# A nanobody against thioredoxin

The thioredoxin surface considered here runs along a helix, through the loop that follows it and onto a β-strand, with the start of the chain nearby. The binder is a 124-residue nanobody. All structures and effects on binding come from computation, and none has been tested experimentally.

Target sequence: MEISKHIYLATTEGCEACRIMERILKQVQRDNVYTFSIQVRDYKLLPEFIRVDLVLTDFPTLIFLENNVIKYNVTGTMSAKKLQEIIKDLHFN

Starting nanobody: QVKLEESGGGLVQAGGSLRLSCAASERDLSDKLMAWFRQAPGAEREFVAVISWGSGRTYYADSVKGRFTISRDNAKVTVYLQMNNLKREDTAVYFCAVNDLWDKPVISPESYYWGQGTQVTVSS

This is the structural model for those sequences.
Amino acid sequence: MEISKHIYLATTEGCEACRIMERILKQVQRDNVYTFSIQVRDYKLLPEFIRVDLVLTDFPTLIFLENNVIKYNVTGTMSAKKLQEIIKDLHFN
Amino acid sequence: QVKLEESGGGLVQAGGSLRLSCAASERDLSDKLMAWFRQAPGAEREFVAVISWGSGRTYYADSVKGRFTISRDNAKVTVYLQMNNLKREDTAVYFCAVNDLWDKPVISPESYYWGQGTQVTVSS
């Protein structure tokens, strides 16, 4: 079974905003039961192809992937409502 | 560890209906996803349906959409799978499962802890 759509939340140590965004991701997943993968990773542990294609200077950063292609990324926190709007606009579920 | 006890399997004619039950040992499932998977002889386990205990939100495999319904009963701490219009290809061992890892795909078998399974056999 292969999952084509992934969201990464790129984080760094000591990042309060990252903890907030992780909590929002949990809320959105439990409320909607999306089938795509969600992965919270310290930016140094992201897959190499993401690190090569995307210069990460600010955290947290959400990264939307389809078939290993970065479709969208955005830095900072957002509301659960805004996150759900992005997911819908990208046709991620 | 959550213990899962499936029941309700059996032999049924094609076109018929059957309801599976899965009792969970844990009282607080508010942050859990509960699912049904199935495994036909010689095949890998495949996703059937999932329900978020807290929200009641559901998702179904395309092969069962419109025919199967997953639901839960908070008081009995039980998940159900109502299977209607059964077909021969629905014959399988059905496994109740619980997902503790929110950050894993809901349709992936490796995201779940499993019950022992209950056999469903659909005859012509």
């Amino acid at each position: 079974m292969e999952i084509s759509k992934h969201i990464y939340l790129a984080t760094t140590e000591g990042c309060e905003a990252c903890r907030i965004m992780e909590r929002i991701l949990k809320q959105v997943q439990r409320d909607n039961v999306y089938t795509f993968s969600i992965q919270v990773r310290d930016y140094k542990l992201l897959p190499e192809f993401i690190r090569v294609d995307l210069v990460l200077t600010d955290f947290p950063t959400l990264i939307f992937l389809e078939n290993n292609v970065i479709k969208y990324n955005v830095t900072g926190t957002m509301s659960a409502k805004k996150l759900q709007e992005i997911i819908k606009d990208l046709h991620f579920n | 560890q959550v213990k899962l006890e499936e029941s309700g399997g059996g032999l049924v004619q094609a076109g018929g209906s059957l309801r599976l039950s899965c009792a969970a040992s844990e009282r607080d499932l508010s942050d859990k996803l509960m699912a049904w998977f199935r495994q036909a002889p010689g095949a890998e386990r495949e996703f059937v349906a999932v329900i978020s205990w807290g929200s009641g939100r559901t998702y179904y495999a395309d092969s069962v959409k419109g025919r199967f319904t997953i639901s839960r009963d908070n008081a009995k701490v039980t998940v159900y799978l109502q299977m209607n219009n059964l077909k021969r290809e629905d014959t399988a061992v059905y496994f109740c499962a619980v997902n503790d890892l929110w950050d894993k795909p809901v349709i992936s078998p490796e995201s779940y802890y499993w019950g022992q399974g209950t056999q469903v056999t659909v005859s012509s």

Residues are numbered sequentially along each chain, without an antibody numbering scheme. Replacements are always in the binder, and target residues are identified as such. Each mutant is made from, and compared with, the best design so far, called the reference. The first reference is the starting nanobody, which the model cannot place reliably on the target.

## The three CDR loops

The first mutant, S55->H + Y59->S, changes two CDR2 residues whose partners cannot yet be assigned. According to the prediction, it binds worse than the reference. Its position is also uncertain, so no contact explains the loss, and the starting design stays.

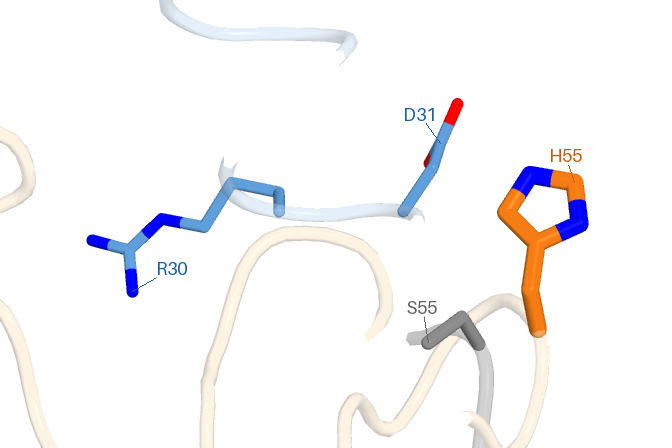
S55->H near target R30 and D31, with the old side chain in gray, the new one in orange and target residues in blue. Each close-up shows one of several predicted models, with close polar atoms joined by dashes; the discussion ignores those that don't recur across predictions.

D31->K + D103->P + S108->N reverses a charge in CDR1 and alters two CDR3 positions, again with no known contacts. In a word, the predicted result is worse. No dependable binding mode emerges, and the three effects cannot be separated.

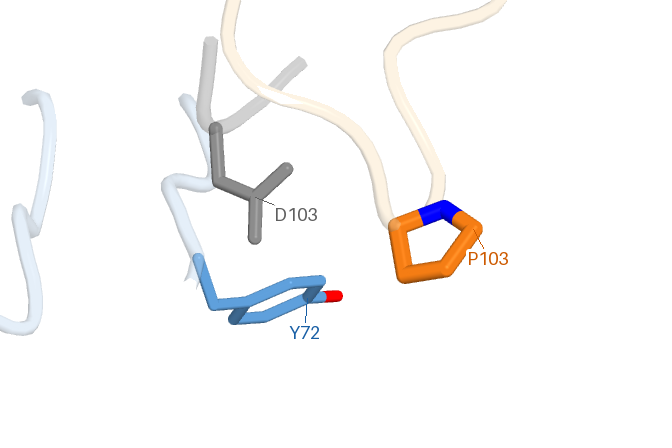
D103->P near target Y72, with the old binder superimposed on the new pose.

D103->E + K104->Q lengthens an acidic side chain in CDR3 and removes the positive charge beside it. Neither old residue has an assignable partner. The modeled interaction benefits, and this mutant becomes the reference. The nanobody now has a defined position: E103 forms a main-chain hydrogen bond with target I38 and rests against target V40, while Q104 grazes target Q29. Pairing with the target's strand plausibly anchors the loop, though either replacement could be responsible.

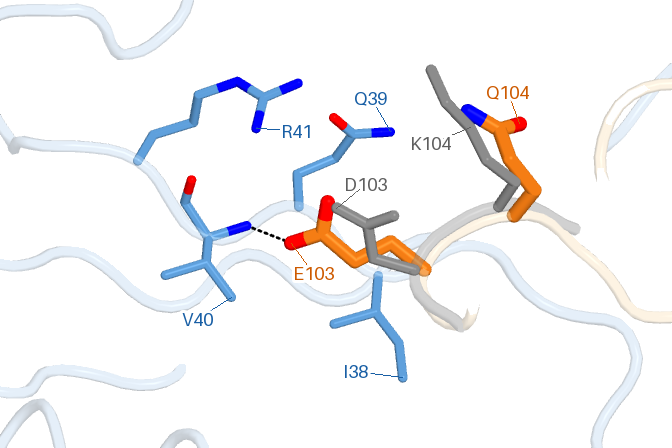
D103->E + K104->Q with target I38, Q39, V40 and R41.

L101->F puts an aromatic ring at a CDR3 position that has no persistent contact with the target. The computed outcome is essentially no change. The ring finds no lasting partner either, which probably explains the indifference, and the reference keeps leucine.

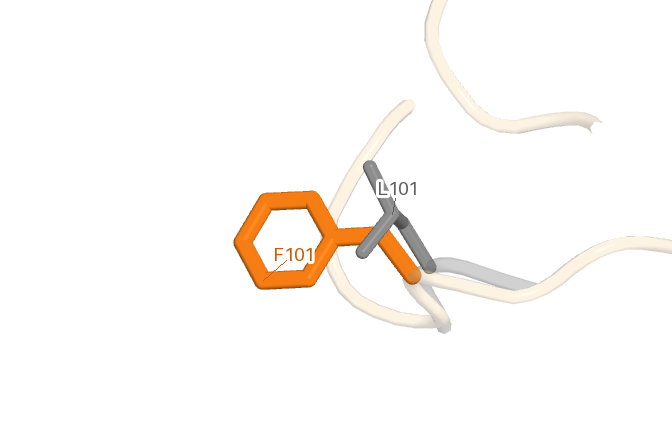
L101->F, with no target residue near enough to draw.

N99->V + S108->A removes two polar groups from CDR3. N99 hydrogen-bonds to target R30, whereas S108 has no regular partner. Carrying these replacements, the binder is predicted to interact far more weakly, and it can no longer be placed reliably. Valine cannot make a side-chain hydrogen bond, a possible cause, although a disturbed loop shape could also contribute.

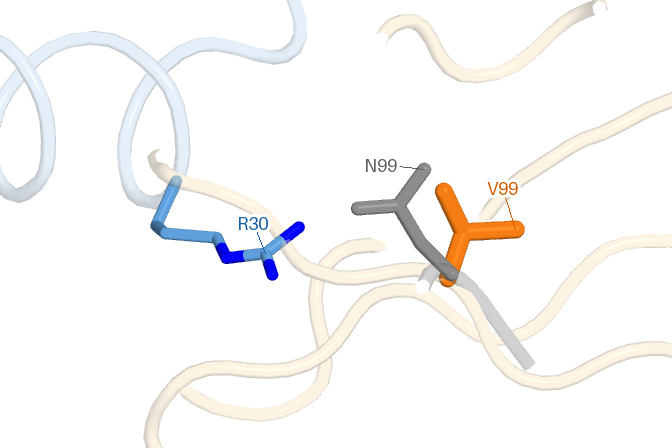
N99->V near target R30, with the mutant superimposed on the earlier design's pose.

R57->K + L101->F + P105->S spans CDR2 and CDR3. R57 lies against target N32, L101 remains unengaged, and P105 touches target I3 and S37. The prediction has this mutant binding better, and all three replacements are carried forward. S105 keeps the I3 contact and hydrogen-bonds to the backbone of target T35, which proline, lacking a donor, cannot do. K57 brushes target D31, N32 and V33, and F101 still has no steady partner. The new bond may contribute, but it is not tested in isolation. The gain comes despite N99 losing its bond to target R30 and W102 losing contact with target L25.

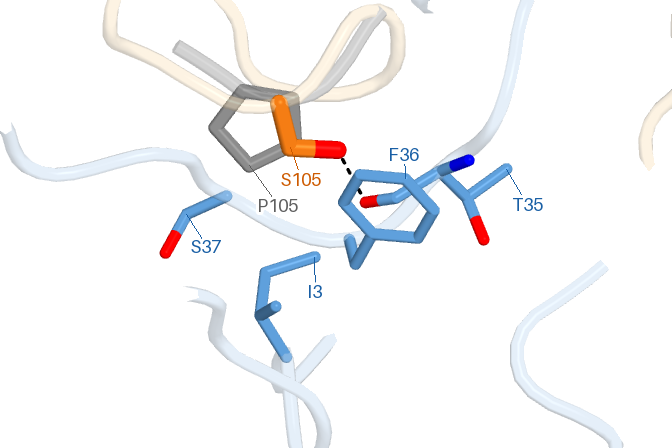
P105->S with target I3, T35, F36 and S37.

## The target's helix and the loop beyond it

L33->Y enlarges a CDR1 residue that leans on target R30. The computed verdict is neutral, so leucine stays. Tyrosine lies against target Q29 and R30 and hydrogen-bonds to their backbone. Elsewhere, W102 regains target L25 and E103 bonds to the backbone of target V40, but S55 loses its bond to target D31 and V106 leaves target T35. The gains and losses appear to cancel.

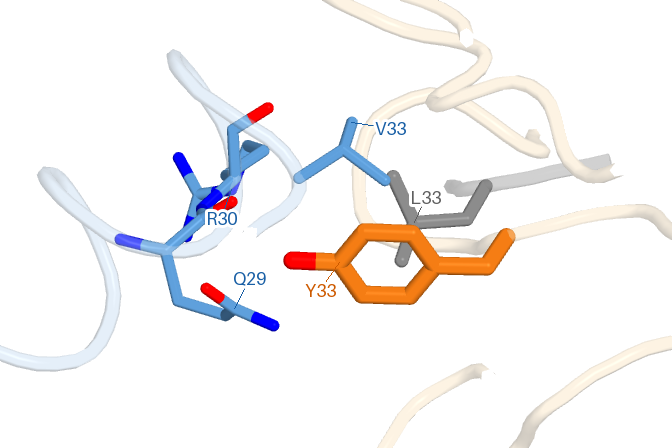
L33->Y with target Q29, R30 and V33.

W102->I exchanges a large CDR3 ring, resting on target K26, for a compact branched side chain. The predicted interaction benefits, and the mutant becomes the reference. I102 sits against target Q29, about one helical turn along. Since this replacement is made alone, the gain belongs to it; the smaller residue may let the loop settle more comfortably beside the helix.

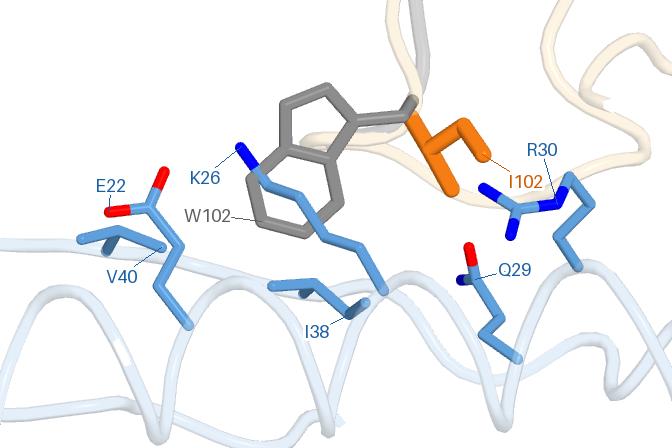
W102->I with target E22, K26, Q29, R30, I38 and V40.

T58->N alters a CDR2 residue that only skims target V33. The expected effect on engagement is negligible, and T58 is retained. Asparagine makes the same glancing contact, suggesting that either small polar residue serves at this edge.

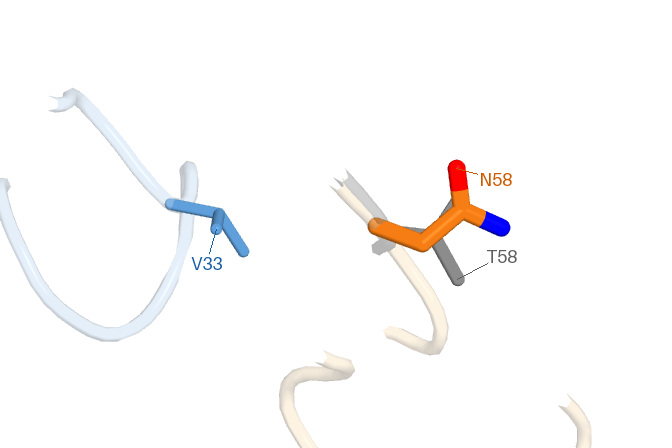
T58->N beside target V33.

V50->I adds one carbon to another CDR2 residue in light contact with target V33. With isoleucine, the modeled interaction is weaker than that of the reference, which keeps valine. I50 actually makes fuller contact with V33, so the contacts do not explain the loss. The extra bulk may crowd neighboring residues.

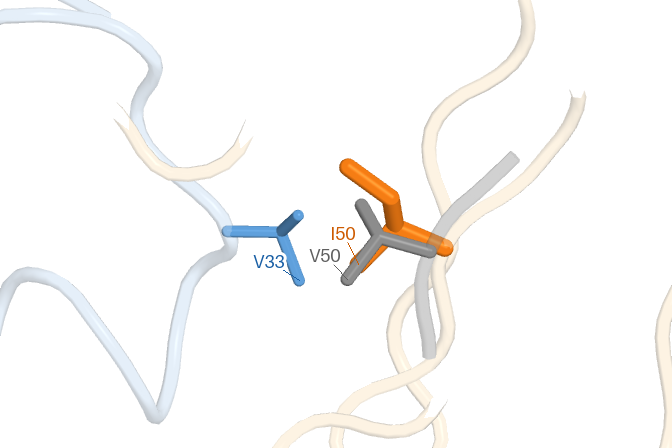
V50->I beside target V33.

L33->I + I107->V makes two conservative changes. L33 touches target R30, and I107, in CDR3, touches target M1 and I3. The mutant is predicted to bind better and becomes the reference. I33 stays on R30, while V107 lies against target T35. Binder D31 now touches target R30, K57 rests on target V33, and S55 shifts its hydrogen bond from the backbone of target D31 to that of R30. Q104 loses a backbone bond to target Q29. These scattered changes suggest a slight reseating of the binder that cannot be credited to either replacement alone.

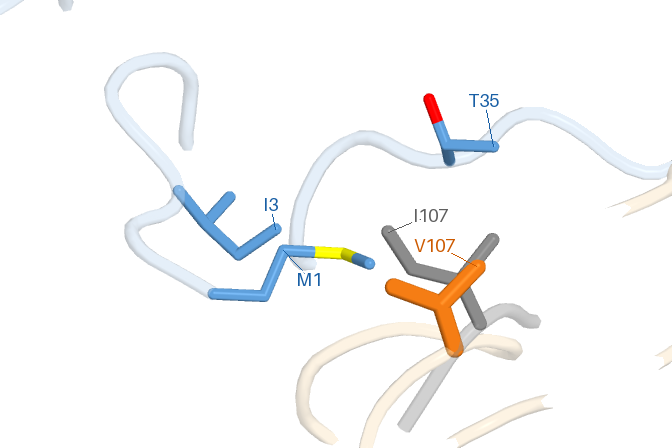
I107->V with target M1, I3 and T35.

## Between the target's helix and strand

The next mutant is F101->L + S105->R. In the current reference, F101 bridges target K26 and Q29 on the helix and I38 and V40 on the strand. S105 touches target I3 and bonds to the backbone of target T35. The predicted result is much worse, with no trustworthy placement. Leucine and phenylalanine were interchangeable while position 101 was unengaged, but the ring may matter now. Arginine may also be too long for the serine's site.

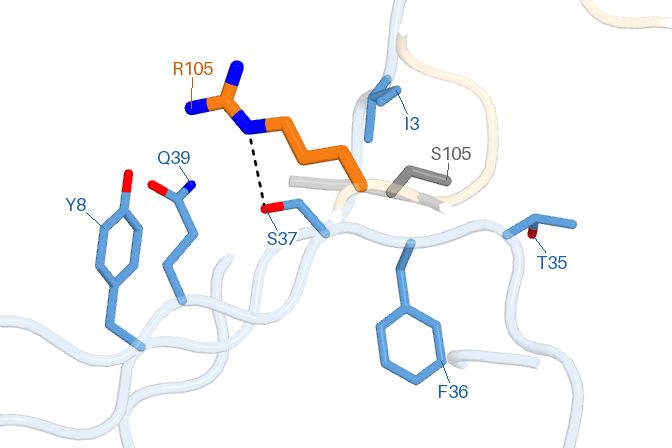
S105->R with target I3, Y8, T35, F36, S37 and Q39.

V50->F + E103->F introduces two rings. V50 now rests on target V33, while E103 bonds to the backbone of target V40 and forms a salt bridge with target R41. The modeled interaction suffers severely, and the binding mode becomes uncertain. Crowding at position 50 would fit the earlier isoleucine result, but the loss of a polar side chain at 103 is also a candidate.

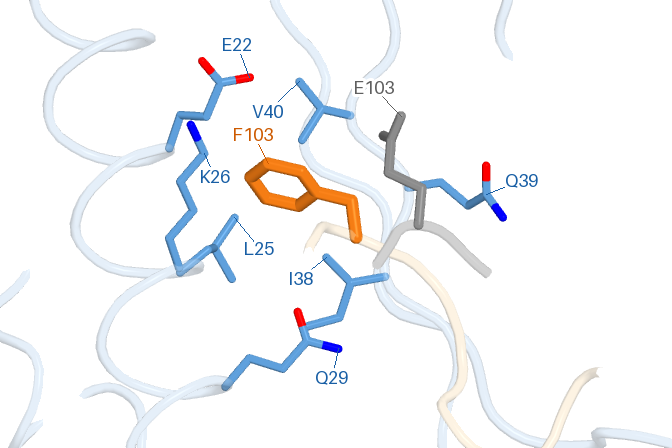
E103->F with target E22, L25, K26, Q29, I38, Q39 and V40.

Y59->D + S105->M changes two neighbors of target T35: Y59 in CDR2 lies against it, and S105 bonds to its backbone and touches target I3. The computed outcome is a large loss, and the model cannot settle on a position. Aspartate gives up the ring's broad surface, while methionine adds length and lacks a hydroxyl. Either could disrupt the fit against this target loop.

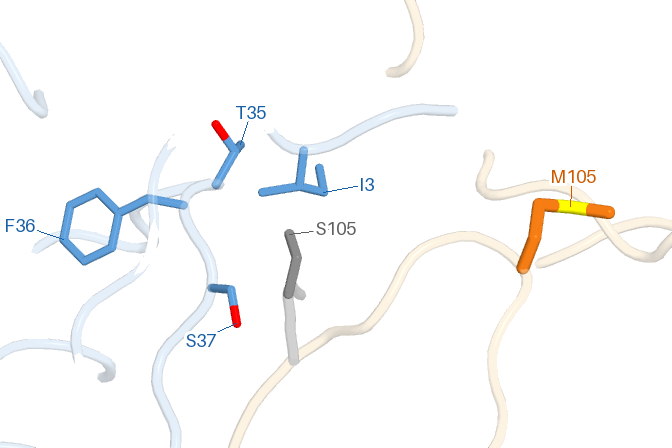
S105->M near target I3, T35, F36 and S37, with the mutant superimposed on the earlier design's pose.

In S52->D + V107->F, the CDR2 serine touches target R30 and hydrogen-bonds to its backbone, and the valine rests on target T35. The resulting interaction is predicted to be far weaker, with no reliable arrangement of the two proteins. Aspartate might seem a natural partner for arginine, but it cannot donate a hydrogen bond to a backbone carbonyl as serine can. The ring at 107 may also be too bulky.

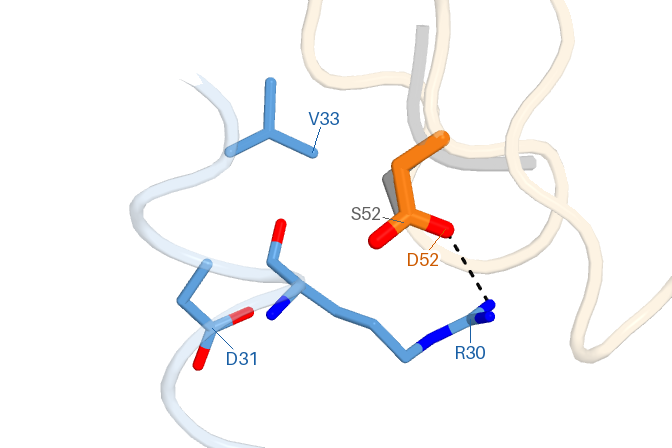
S52->D with target R30, D31 and V33.

I33->F + F101->R + I102->N changes three hydrophobic residues. I33 touches target R30, F101 spans helix and strand, and I102 makes a backbone hydrogen bond with target Q29. According to the prediction, this mutant binds far worse. F33 reaches target Q29, R30 and V33, and S105 gains target S37, but R101 and N102 hold no lasting contacts. Binder D31, V50 and S55 also lose packing. Added contact at the sides apparently cannot make up for a disengaged center.

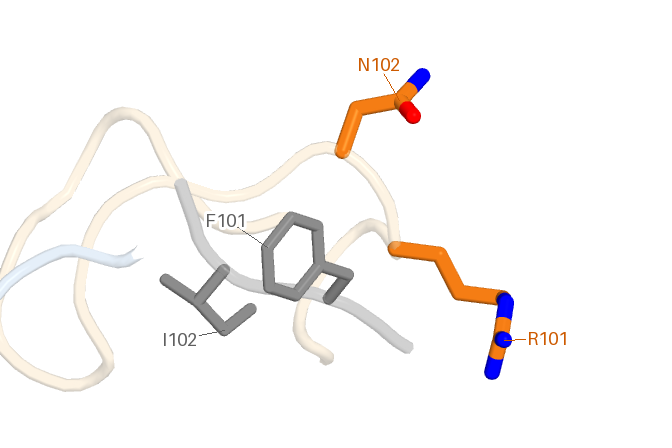
F101->R + I102->N, with the old binder superimposed on the new pose and no target residue near enough to draw.

S30->T + S52->H + F101->I involves all three CDRs. S30 grazes target R30, S52 touches it and bonds to its backbone, and F101 lies between helix and strand. In short, the prediction is much worse, and the binder's position is again undefined. Histidine may overfill the serine's site, and isoleucine may not reach as far as the ring, but the individual effects are unresolved.

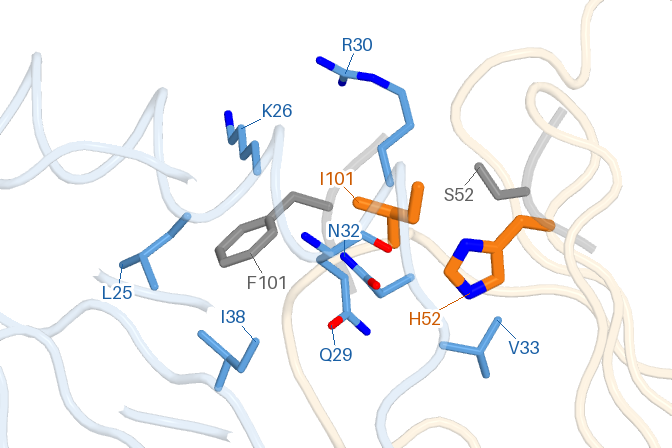
F101->I and S52->H with target L25, K26, Q29, R30, N32, V33 and I38.

## CDR3 along the target's strand

E103->Q + S108->T removes a charge and adds a methyl group. E103 has its bond to the backbone of target V40 and its salt bridge with target R41; S108 just reaches target I3. The predicted interaction benefits, and both replacements enter the reference. Q103 keeps the bond and also lies against V40, while T108 has no steady partner. F101 extends to target E22 and L25, although binder D31 leaves target R30. The salt bridge appears dispensable, and better seating of the ring may explain the pair's gain.

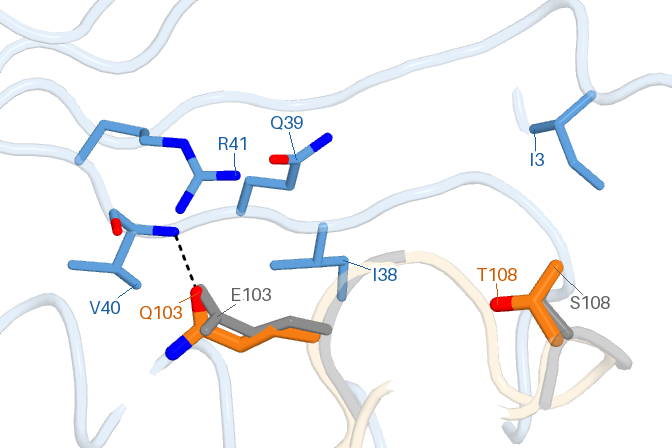
E103->Q + S108->T with target I3, I38, Q39, V40 and R41.

D100->K + Q104->D reverses one CDR3 charge and introduces another. D100 lightly touches target K26 and Q29, and Q104 pairs main chain to main chain with target I38. The computed outcome is a large loss, so the reference stands. K100 has no lasting contact, and D104 makes a backbone bond with target Q29 in place of I38. In CDR2, S52 and S55 lose contacts with target R30, and K57 leaves target V33. S55 gains a bond to target D31 and V107 reaches target I3, evidently too little to compensate. Lost strand pairing and repulsion between K100 and target K26 are both plausible causes.

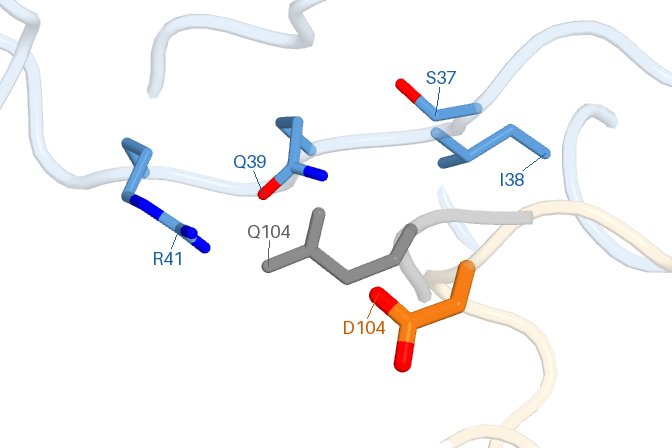
Q104->D with target S37, I38, Q39 and R41.

## The whole interface

The best design is the reference produced by E103->Q + S108->T. Relative to the start, it carries L33->I + R57->K + L101->F + W102->I + D103->Q + K104->Q + P105->S + I107->V + S108->T. It is predicted to bind far better, with a confidently modeled interface.

Final nanobody: QVKLEESGGGLVQAGGSLRLSCAASERDLSDKIMAWFRQAPGAEREFVAVISWGSGKTYYADSVKGRFTISRDNAKVTVYLQMNNLKREDTAVYFCAVNDFIQQSVVTPESYYWGQGTQVTVSS

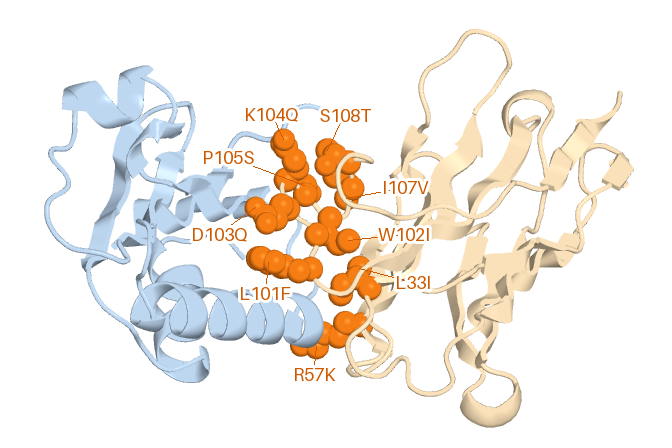
The final complex, with the target in pale blue, the binder in pale orange and side chains that differ from the start as orange spheres.

The predictions favor a CDR3 that spans the target's helix and strand. At its center is the aromatic F101, against target E22, L25, K26, Q29, I38 and V40. Beside it, a compact hydrophobic residue at 102 is preferred to tryptophan and meets target Q29, as does V106. Neutral glutamines at 103 and 104 accompany hydrogen bonds to the backbone of target V40 and I38. The small, polar S105 bonds to target T35, and the modest V107 touches target M1 and T35.

Around the end of the helix, the favored design uses I33 against target R30, small hydroxyl-bearing residues at 52 and 55 to bond to its backbone, and K57 along target D31, N32 and V33. V50 rests on target V33, and the ring of Y59 on target T35.

The predictions argue against enlarging position 50. They also disfavor mutants with bulk at 52, 105 or 107, without the ring at 59 or the engaged ring at 101, or with lysine at 100 and aspartate at 104, although these changes were tested only in combinations. Overall, this surface appears to reward backbone hydrogen bonds and well-fitted hydrophobic side chains more than added size or charge.